The target is a LexA family protein from Propionibacterium acidifaciens.

Target sequence: MIRNRPATFVVRVAGGSMEGAGIFDGDELIVDRSLEPGEGDVVIAVVEGELTVERLRLGPDGPRLHPANDAYPVLRPRELTVWGVVTTCPHHLHR

Starting nanobody, numbered sequentially along its chain: ELQLVESGGGLVQAGGSLTVSCAASGDMFSYNAVGWSRQAPGKERELVAEILGSGFLGYADTVKGRFTISRDNAKNTLYLQMNSLKPEDTAMYYCAALDLSRPDEPPHWGQGTQVTVSG

Here is the predicted structure of the unmutated complex.
């Protein structure tokens, strides 16, 4: 029973684990947990038990998670759990 | 079975600071979401702060800049540092751990610790 909560969160990145996605230590992401994720949204998602920040692409073959760093593969998860939609990001404004 | 025990609550004046702690009987950080929720009298429980995976710290907009969540892996303990406290922060504070990959499983909850902000 965790309902009726602020839908908007500020997510502070700790450490350098997300530098491949262009998100650096201390960056603040504005995240709306009430939004349904759609084409082109940047999302905080769970993939195989790990959280990541990726751009969501919706194609005829289902959802894909596009990393910000071209050195990383596009993910085609069988199951997608979205924690929230990033509405403001220092490096990902207005995808 | 994971058991969570909060401590460190108390009475504090508005503008003051307080740290609450959550000790776990098992490895709470094997869960991909661990955090703090609060419930004021007559209100629904609300998520306040959460550590997501290994690299994200989420805060409700209402506590941004005043609260800091942290963890100590060696002590299997989660912390919430609360600064610039307001009377609106008065609530029972609960520690929780959950696996976001299993959304139909309920969170593991502690029993809570009371924080009361006067003035």
């Amino acid at each position: 029973m965790i309902r009726n909560r602020p839908a908007t969160f500020v997510v502070r990145v700790a450490g350098g684990s997300m530098e491949g996605a262009g998100i650096f230590d201390g960056d603040e992401l504005i995240v709306d947990r009430s939004l349904e994720p759609g084409e082109g949204d940047v999302v905080i998602a769970v993939v195989e038990g790990e959280l990541t920040v990726e751009r969501l692409r919706l194609g005829p073959d289902g959802p894909r998670l596009h990393p910000a760093n071209d050195a990383y593969p596009v993910l085609r998860p069988r199951e997608l759990t979205v924690w929230g939609v990033v509405t403001t990001c220092p490096h990902h404004l207005h995808r | 079975e994971l058991q969570l025990v909060e401590s460190g609550g108390g009475l504090v004046q508005a503008g003051g600071s307080l740290t609450v702690s959550c000790a776990a009987s098992g490895d709470m950080f094997s869960y991909n979401a661990v955090g703090w929720s609060r419930q004021a009298p007559g209100k629904e429980r609300e998520l306040v702060a959460e550590i997501l995976g290994s690299g994200f710290l989420g805060y409700a907009d209402t506590v941004k800049g005043r609260f800091t969540i942290s963890r100590d892996n060696a002590k299997n303990t989660l912390y919430l540092q609360m600064n610039s406290l307001k009377p609106e922060d008065t609530a029972m504070y609960y520690c929780a751990a959950l696996d976001l990959s299993r959304p139909d499983e309920p969170p593991h909850w502690g029993q809570g610790t009371q924080v009361t902000v006067s003035g």

All structures and outcomes here are computational predictions, not laboratory measurements.

## Round 1: F56T

What happens when threonine replaces F56 in the binder's CDR2?

Computed binding goes down, and the starting design remains the parent. F56 rests against a hydrophobic patch formed by target V11, M18, I44, L51 and V53, whereas the variant cannot be placed reliably. Threonine is probably too short and polar to cover that surface.

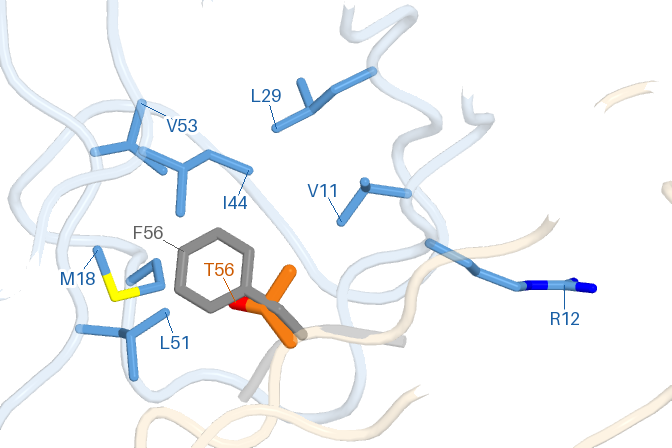
F56T laid onto the parent's pose near target V11, M18, I44, L51 and V53, with the old side chain gray, the new one orange and target residues blue. These views use one predicted model apiece and draw its polar contacts as dashes; the text follows the consensus of the predictions, so the two can differ.

## Round 2: S54N

How does S54N, also in CDR2, fare?

It is disfavored by the calculation and is dropped. Binder S54 only grazes target A14, and with asparagine the predicted complex becomes uncertain. So light a contact does not explain the loss.

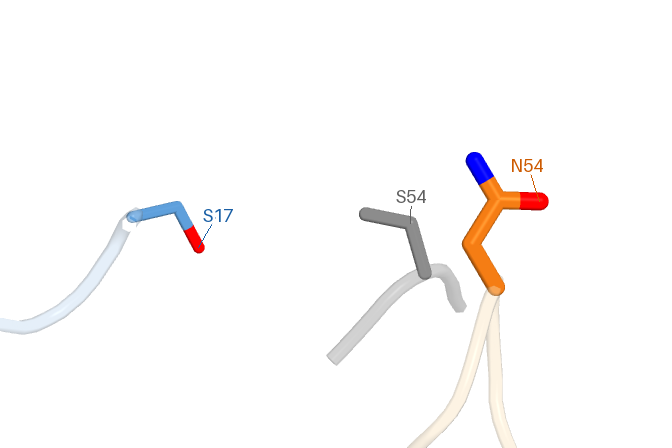
S54N, shown with target S17.

## Round 3: G58A

What does adding a methyl group to CDR2 through G58A do?

The replacement is predicted to boost binding greatly, and it enters the parent. Glycine only brushes the target strand at F9, V10 and V11, while alanine packs against target W83. The methyl plausibly fills a small gap beside the indole ring. It may also steady the binder's backbone between L57 and Y59, which pair with that target strand in the starting design.

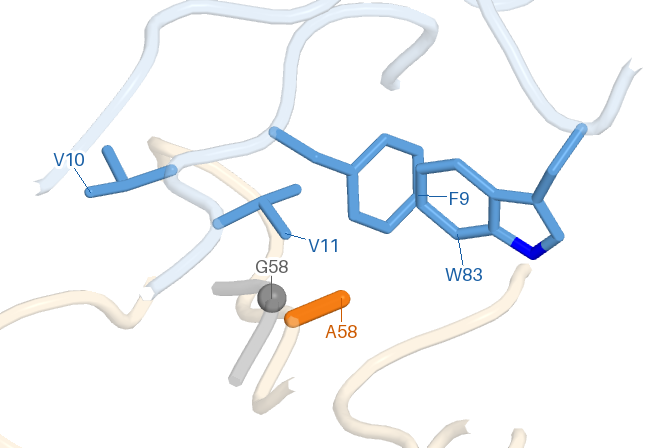
G58A among target F9, V10, V11 and W83.

## Round 4: A58D

What if that alanine becomes aspartate?

A58D is computed to be strongly unfavorable, so alanine stays. The parent's contact with target W83 gives way to a complex with no dependable arrangement. A likely cause is that a larger, charged group must shed its water to enter a tight, nonpolar space.

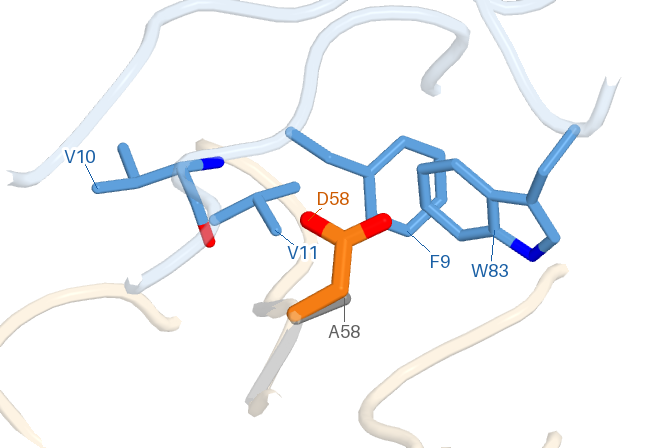
A58D laid onto the parent's pose, with target F9, V10, V11 and W83.

## Round 5: F56E

How does the binder respond to glutamate at position 56?

F56E is expected to hurt and is not kept. In the current parent, F56 lies against target V11, V13, A14, L51, T52 and V53. The variant docks differently, with E56 forming a salt bridge to target R57. That ion pair apparently does not make up for the hydrophobic packing given up.

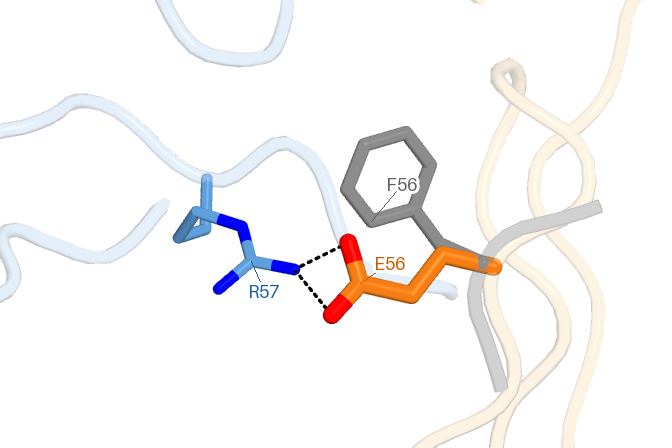
F56E and target R57, with the parent laid onto the new pose.

## Round 6: A58M

What comes of A58M, which brings a long, flexible, nonpolar side chain?

Computed binding falls sharply, and the parent is unchanged. Where alanine fits against target W83, methionine leaves the binder without a credible placement. Since methionine is uncharged, the result points to size as a limit here.

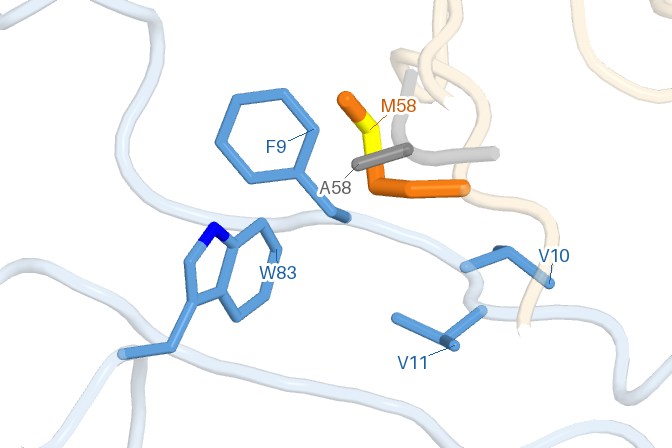
A58M beside target F9, V10, V11 and W83.

## Round 7: N32Y

In CDR1, what is the effect of exchanging N32 for tyrosine?

The calculation strongly disfavors it, so N32 is retained. In the parent, the asparagine lightly touches target V46, G49 and L51, but tyrosine finds no lasting contact.

The binder's CDR3 changes too: L100 leaves target W83 and S101 loses its hydrogen bond to the backbone of target G49, although P103 gains packing against target T81. The bulky ring may be displacing the neighboring loop.

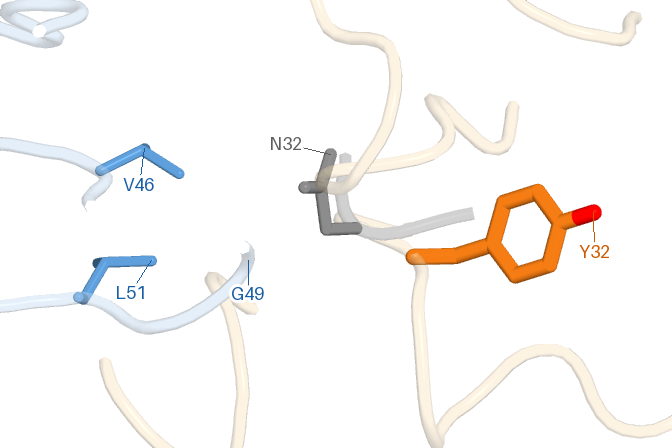
N32Y with target V46, G49 and L51.

## Round 8: N32H

And what of histidine at the same position?

N32H is predicted to diminish binding and is set aside. Histidine makes closer contact than the parent's asparagine, packing against target G49 and hydrogen bonding to its backbone. However, binder S101 loses its own bond to that backbone. The new bond seems to be merely a trade, perhaps with an added cost for fitting in a ring.

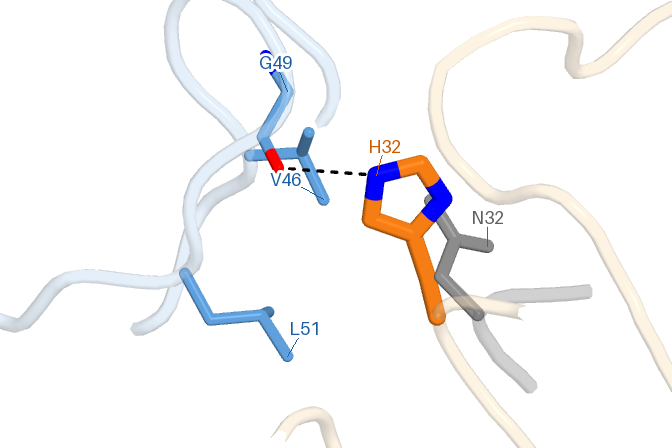
N32H near target V46, G49 and L51.

## Round 9: A58Q

Does glutamine, polar but neutral, help or hurt at binder position 58?

A58Q is expected to hurt badly, and alanine is kept. The defined contact between alanine and target W83 is replaced by an unreliable pose. Glutamine is about as long as methionine, which supports the inference that the site is crowded whatever the polarity.

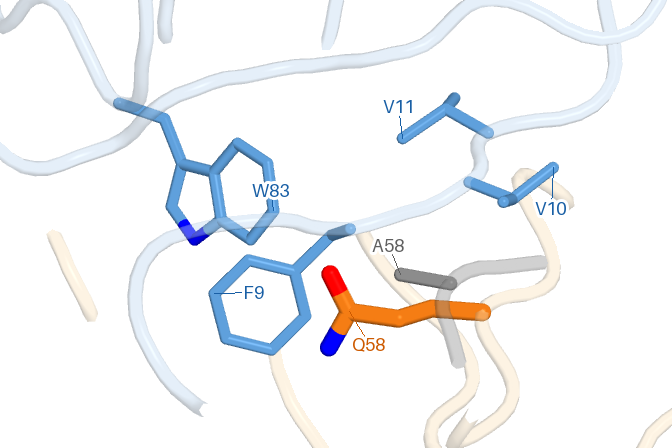
A58Q alongside target F9, V10, V11 and W83.

## Round 10: P107G

What follows when a rigid CDR3 proline gives way to flexible glycine in P107G?

Computed binding stays about the same, and the parent keeps proline. Neither residue makes a persistent contact with the target. Any extra freedom in this part of the loop appears to matter little to the interface.

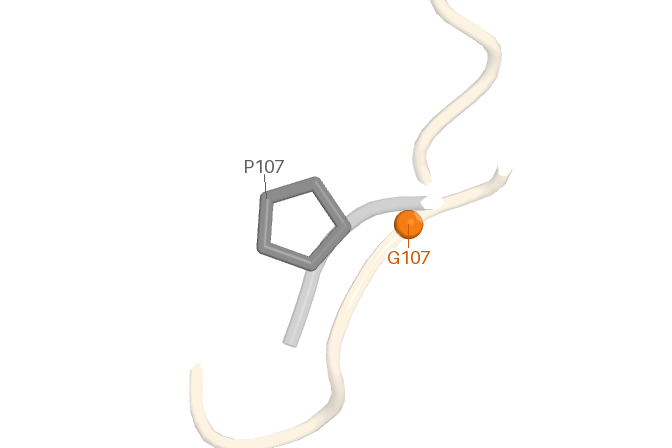
P107G, with no target residue close enough to be drawn.

## Round 11: P103H

How does P103H, at another CDR3 proline, compare with the parent?

The calculation has no clear preference, so the replacement is not carried forward. Proline just reaches target T81, while histidine both packs against it and forms a hydrogen bond. Such a bond may only repay the bonds to water that both partners give up, so an added contact need not be a net gain.

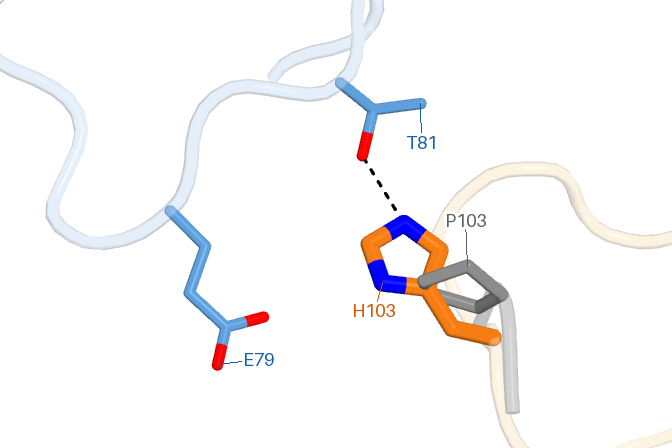
P103H with target E79 and T81.

## Round 12: F56L

What happens if the aromatic F56 of the binder becomes aliphatic leucine?

F56L is favored by the calculation and joins A58 in the parent. Phenylalanine contacts target V11, V13, A14, L51, T52 and V53, whereas leucine settles on V11, V13 and I44. Its binder neighbors also gain contacts with target A14: G55 forms a backbone hydrogen bond, and L57 packs against it.

Leucine plausibly preserves the hydrophobic character that threonine and glutamate lack, while its smaller bulk lets the adjacent backbone sit closer.

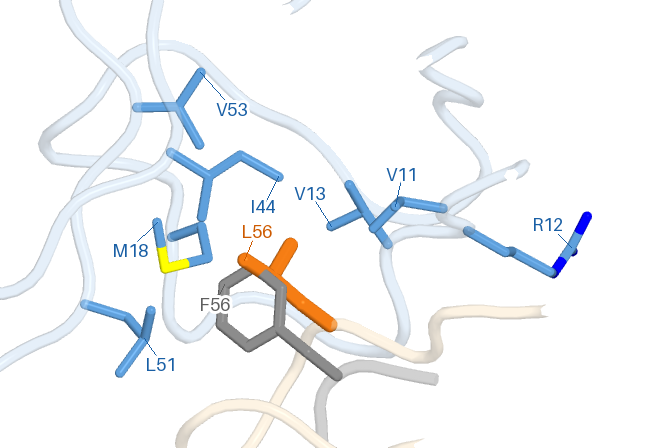
F56L amid target V11, V13, M18, I44, L51 and V53.

## Round 13: L56D

Aspartate branches much as leucine does, but carries a charge; what does L56D do?

Computed binding goes down steeply, and leucine stays. Its packing against target V11, V13 and I44 disappears, the binder adopts another pose, and D56 holds no stable contact. Together with the threonine and glutamate results, this suggests that the patch requires a nonpolar partner.

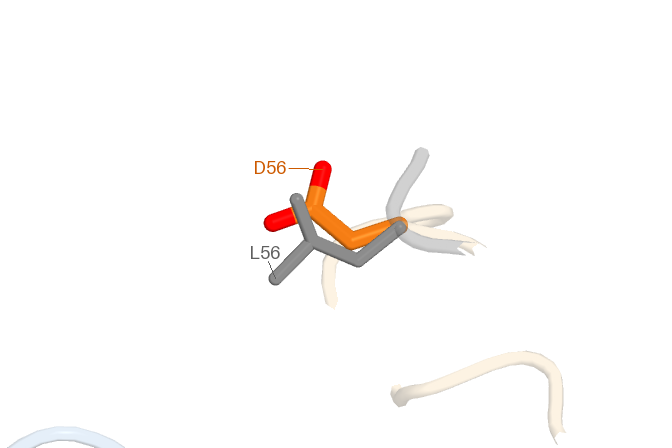
L56D with the parent laid onto the new pose and no target residue near enough to be drawn.

## Round 14: L52Y

What is the result of putting tyrosine in place of L52 in CDR2?

L52Y is computed to be highly unfavorable and is discarded. Leucine touches both target L51 and W83, but tyrosine keeps only L51. Binder E50 also loses its hydrogen bond to target W83, binder N32 its packing against target L51, and binder G55 its backbone bond to target A14.

In exchange, binder S54 hydrogen bonds to target E50 and the backbone of target L51, and binder L56 reaches that leucine too. The larger ring seems to shift CDR2 away from contacts worth more than those it gains.

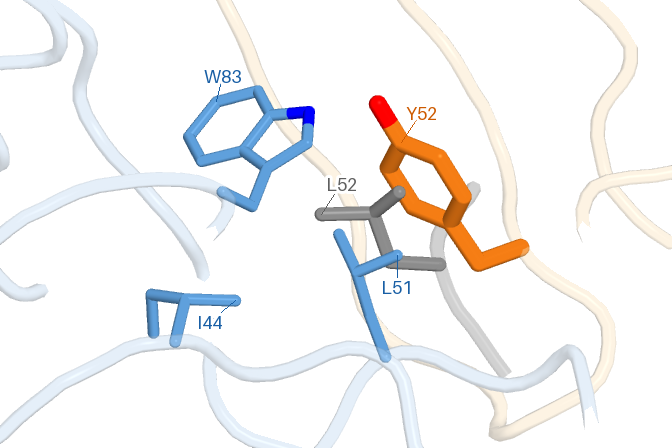
L52Y with target I44, L51 and W83.

## Round 15: A58L

With leucine now at binder position 56, how does a leucine at 58 fare?

A58L is predicted to diminish binding greatly, leaving the parent as it is. Alanine nestles against target W83, while the leucine variant has no trustworthy docking. A side chain that suits one hydrophobic site is probably too large for another just two residues away.

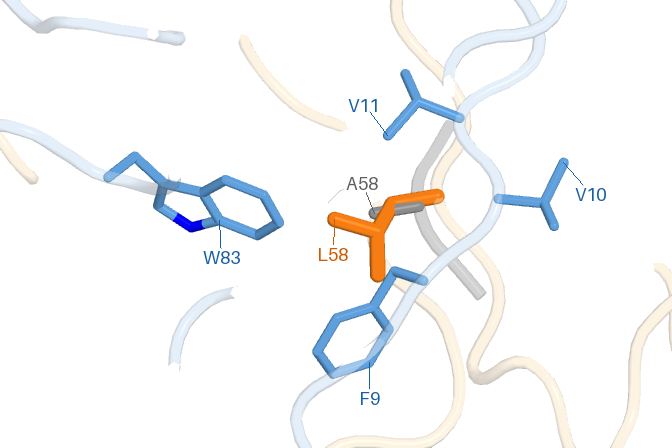
A58L next to target F9, V10, V11 and W83.

## Round 16: L100H

What does the CDR3 replacement L100H change?

It is computed to be roughly neutral, and L100 is retained. Leucine packs against target V46 and W83, and histidine against target L51 and W83. Binder S54 also gains hydrogen bonds to target E50. The position may tolerate both residues because either one maintains contact with the tryptophan.

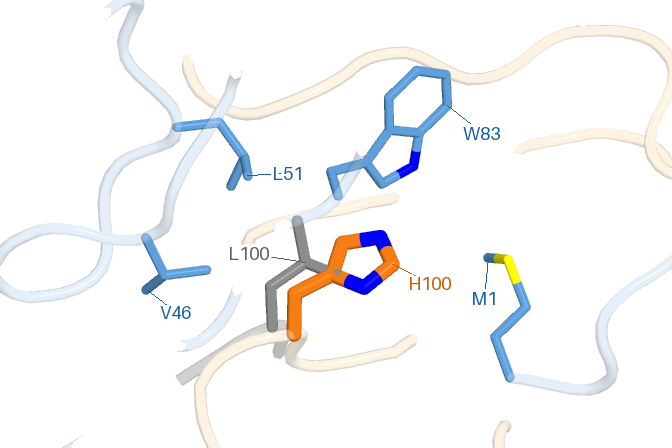
L100H with target M1, V46, L51 and W83.

## Round 17: G55R

What happens when G55 in CDR2 acquires the long, charged side chain of arginine?

Computed binding goes up, and G55R is carried forward. The backbone hydrogen bond to target A14 survives. Arginine adds hydrogen bonds to the backbone of target G15 and S17 and lies against target G16 and M18. Its reach and its hydrogen bond donors probably let it engage this target loop without sacrificing the existing bond.

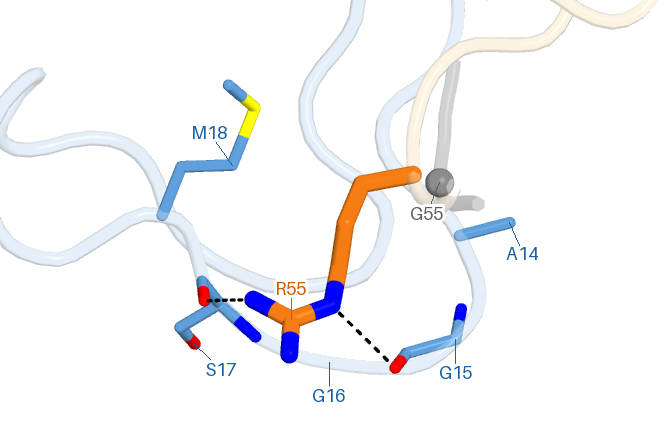
G55R beside target A14, G15, G16, S17 and M18.

## The resulting design

The best design of the series combines G55R, F56L and G58A. It is predicted to bind far better than the starting nanobody, and its interface is modelled with confidence.

Final sequence: ELQLVESGGGLVQAGGSLTVSCAASGDMFSYNAVGWSRQAPGKERELVAEILGSRLLAYADTVKGRFTISRDNAKNTLYLQMNSLKPEDTAMYYCAALDLSRPDEPPHWGQGTQVTVSG

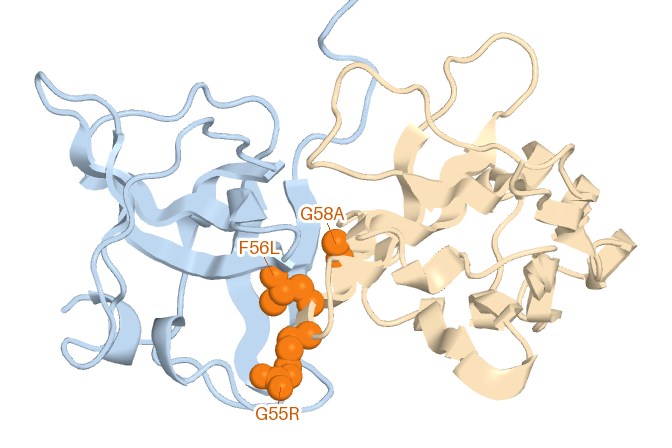
The whole final complex, with the target pale blue, the binder pale orange and the side chains from G55R, F56L and G58A as orange spheres.

## What this target wants from a binder

The predictions favor a binder whose CDR2 and adjoining framework run along a target strand and into the loop beyond it. Binder R55, L57, Y59 and D61 make backbone hydrogen bonds with target A14, R12, V10 and T8, respectively. Binder L47 and A60 cover target F9, though neither is varied here.

Beside this pairing, the calculation prefers alanine at binder position 58, against target W83, and a hydrophobic residue at 56, where leucine outranks phenylalanine and meets target V11, V13, M18 and I44. It favors leucine over tyrosine at 52, spanning target L51 and W83, and arginine over glycine at 55, reaching the target loop from G15 to M18. Binder E50 and L100 also engage target W83, with histidine tolerated at 100. The replacements tried at 103 and 107 make little computed difference.

The changes expected to hurt are side chains larger than alanine at binder position 58, polar or acidic residues at 56, rings at 32, tyrosine at 52 and asparagine at 54. Overall, the predictions favor nonpolar side chains sized to their sites, with new polar contacts added where they leave the backbone pairing and the packing around target W83 intact.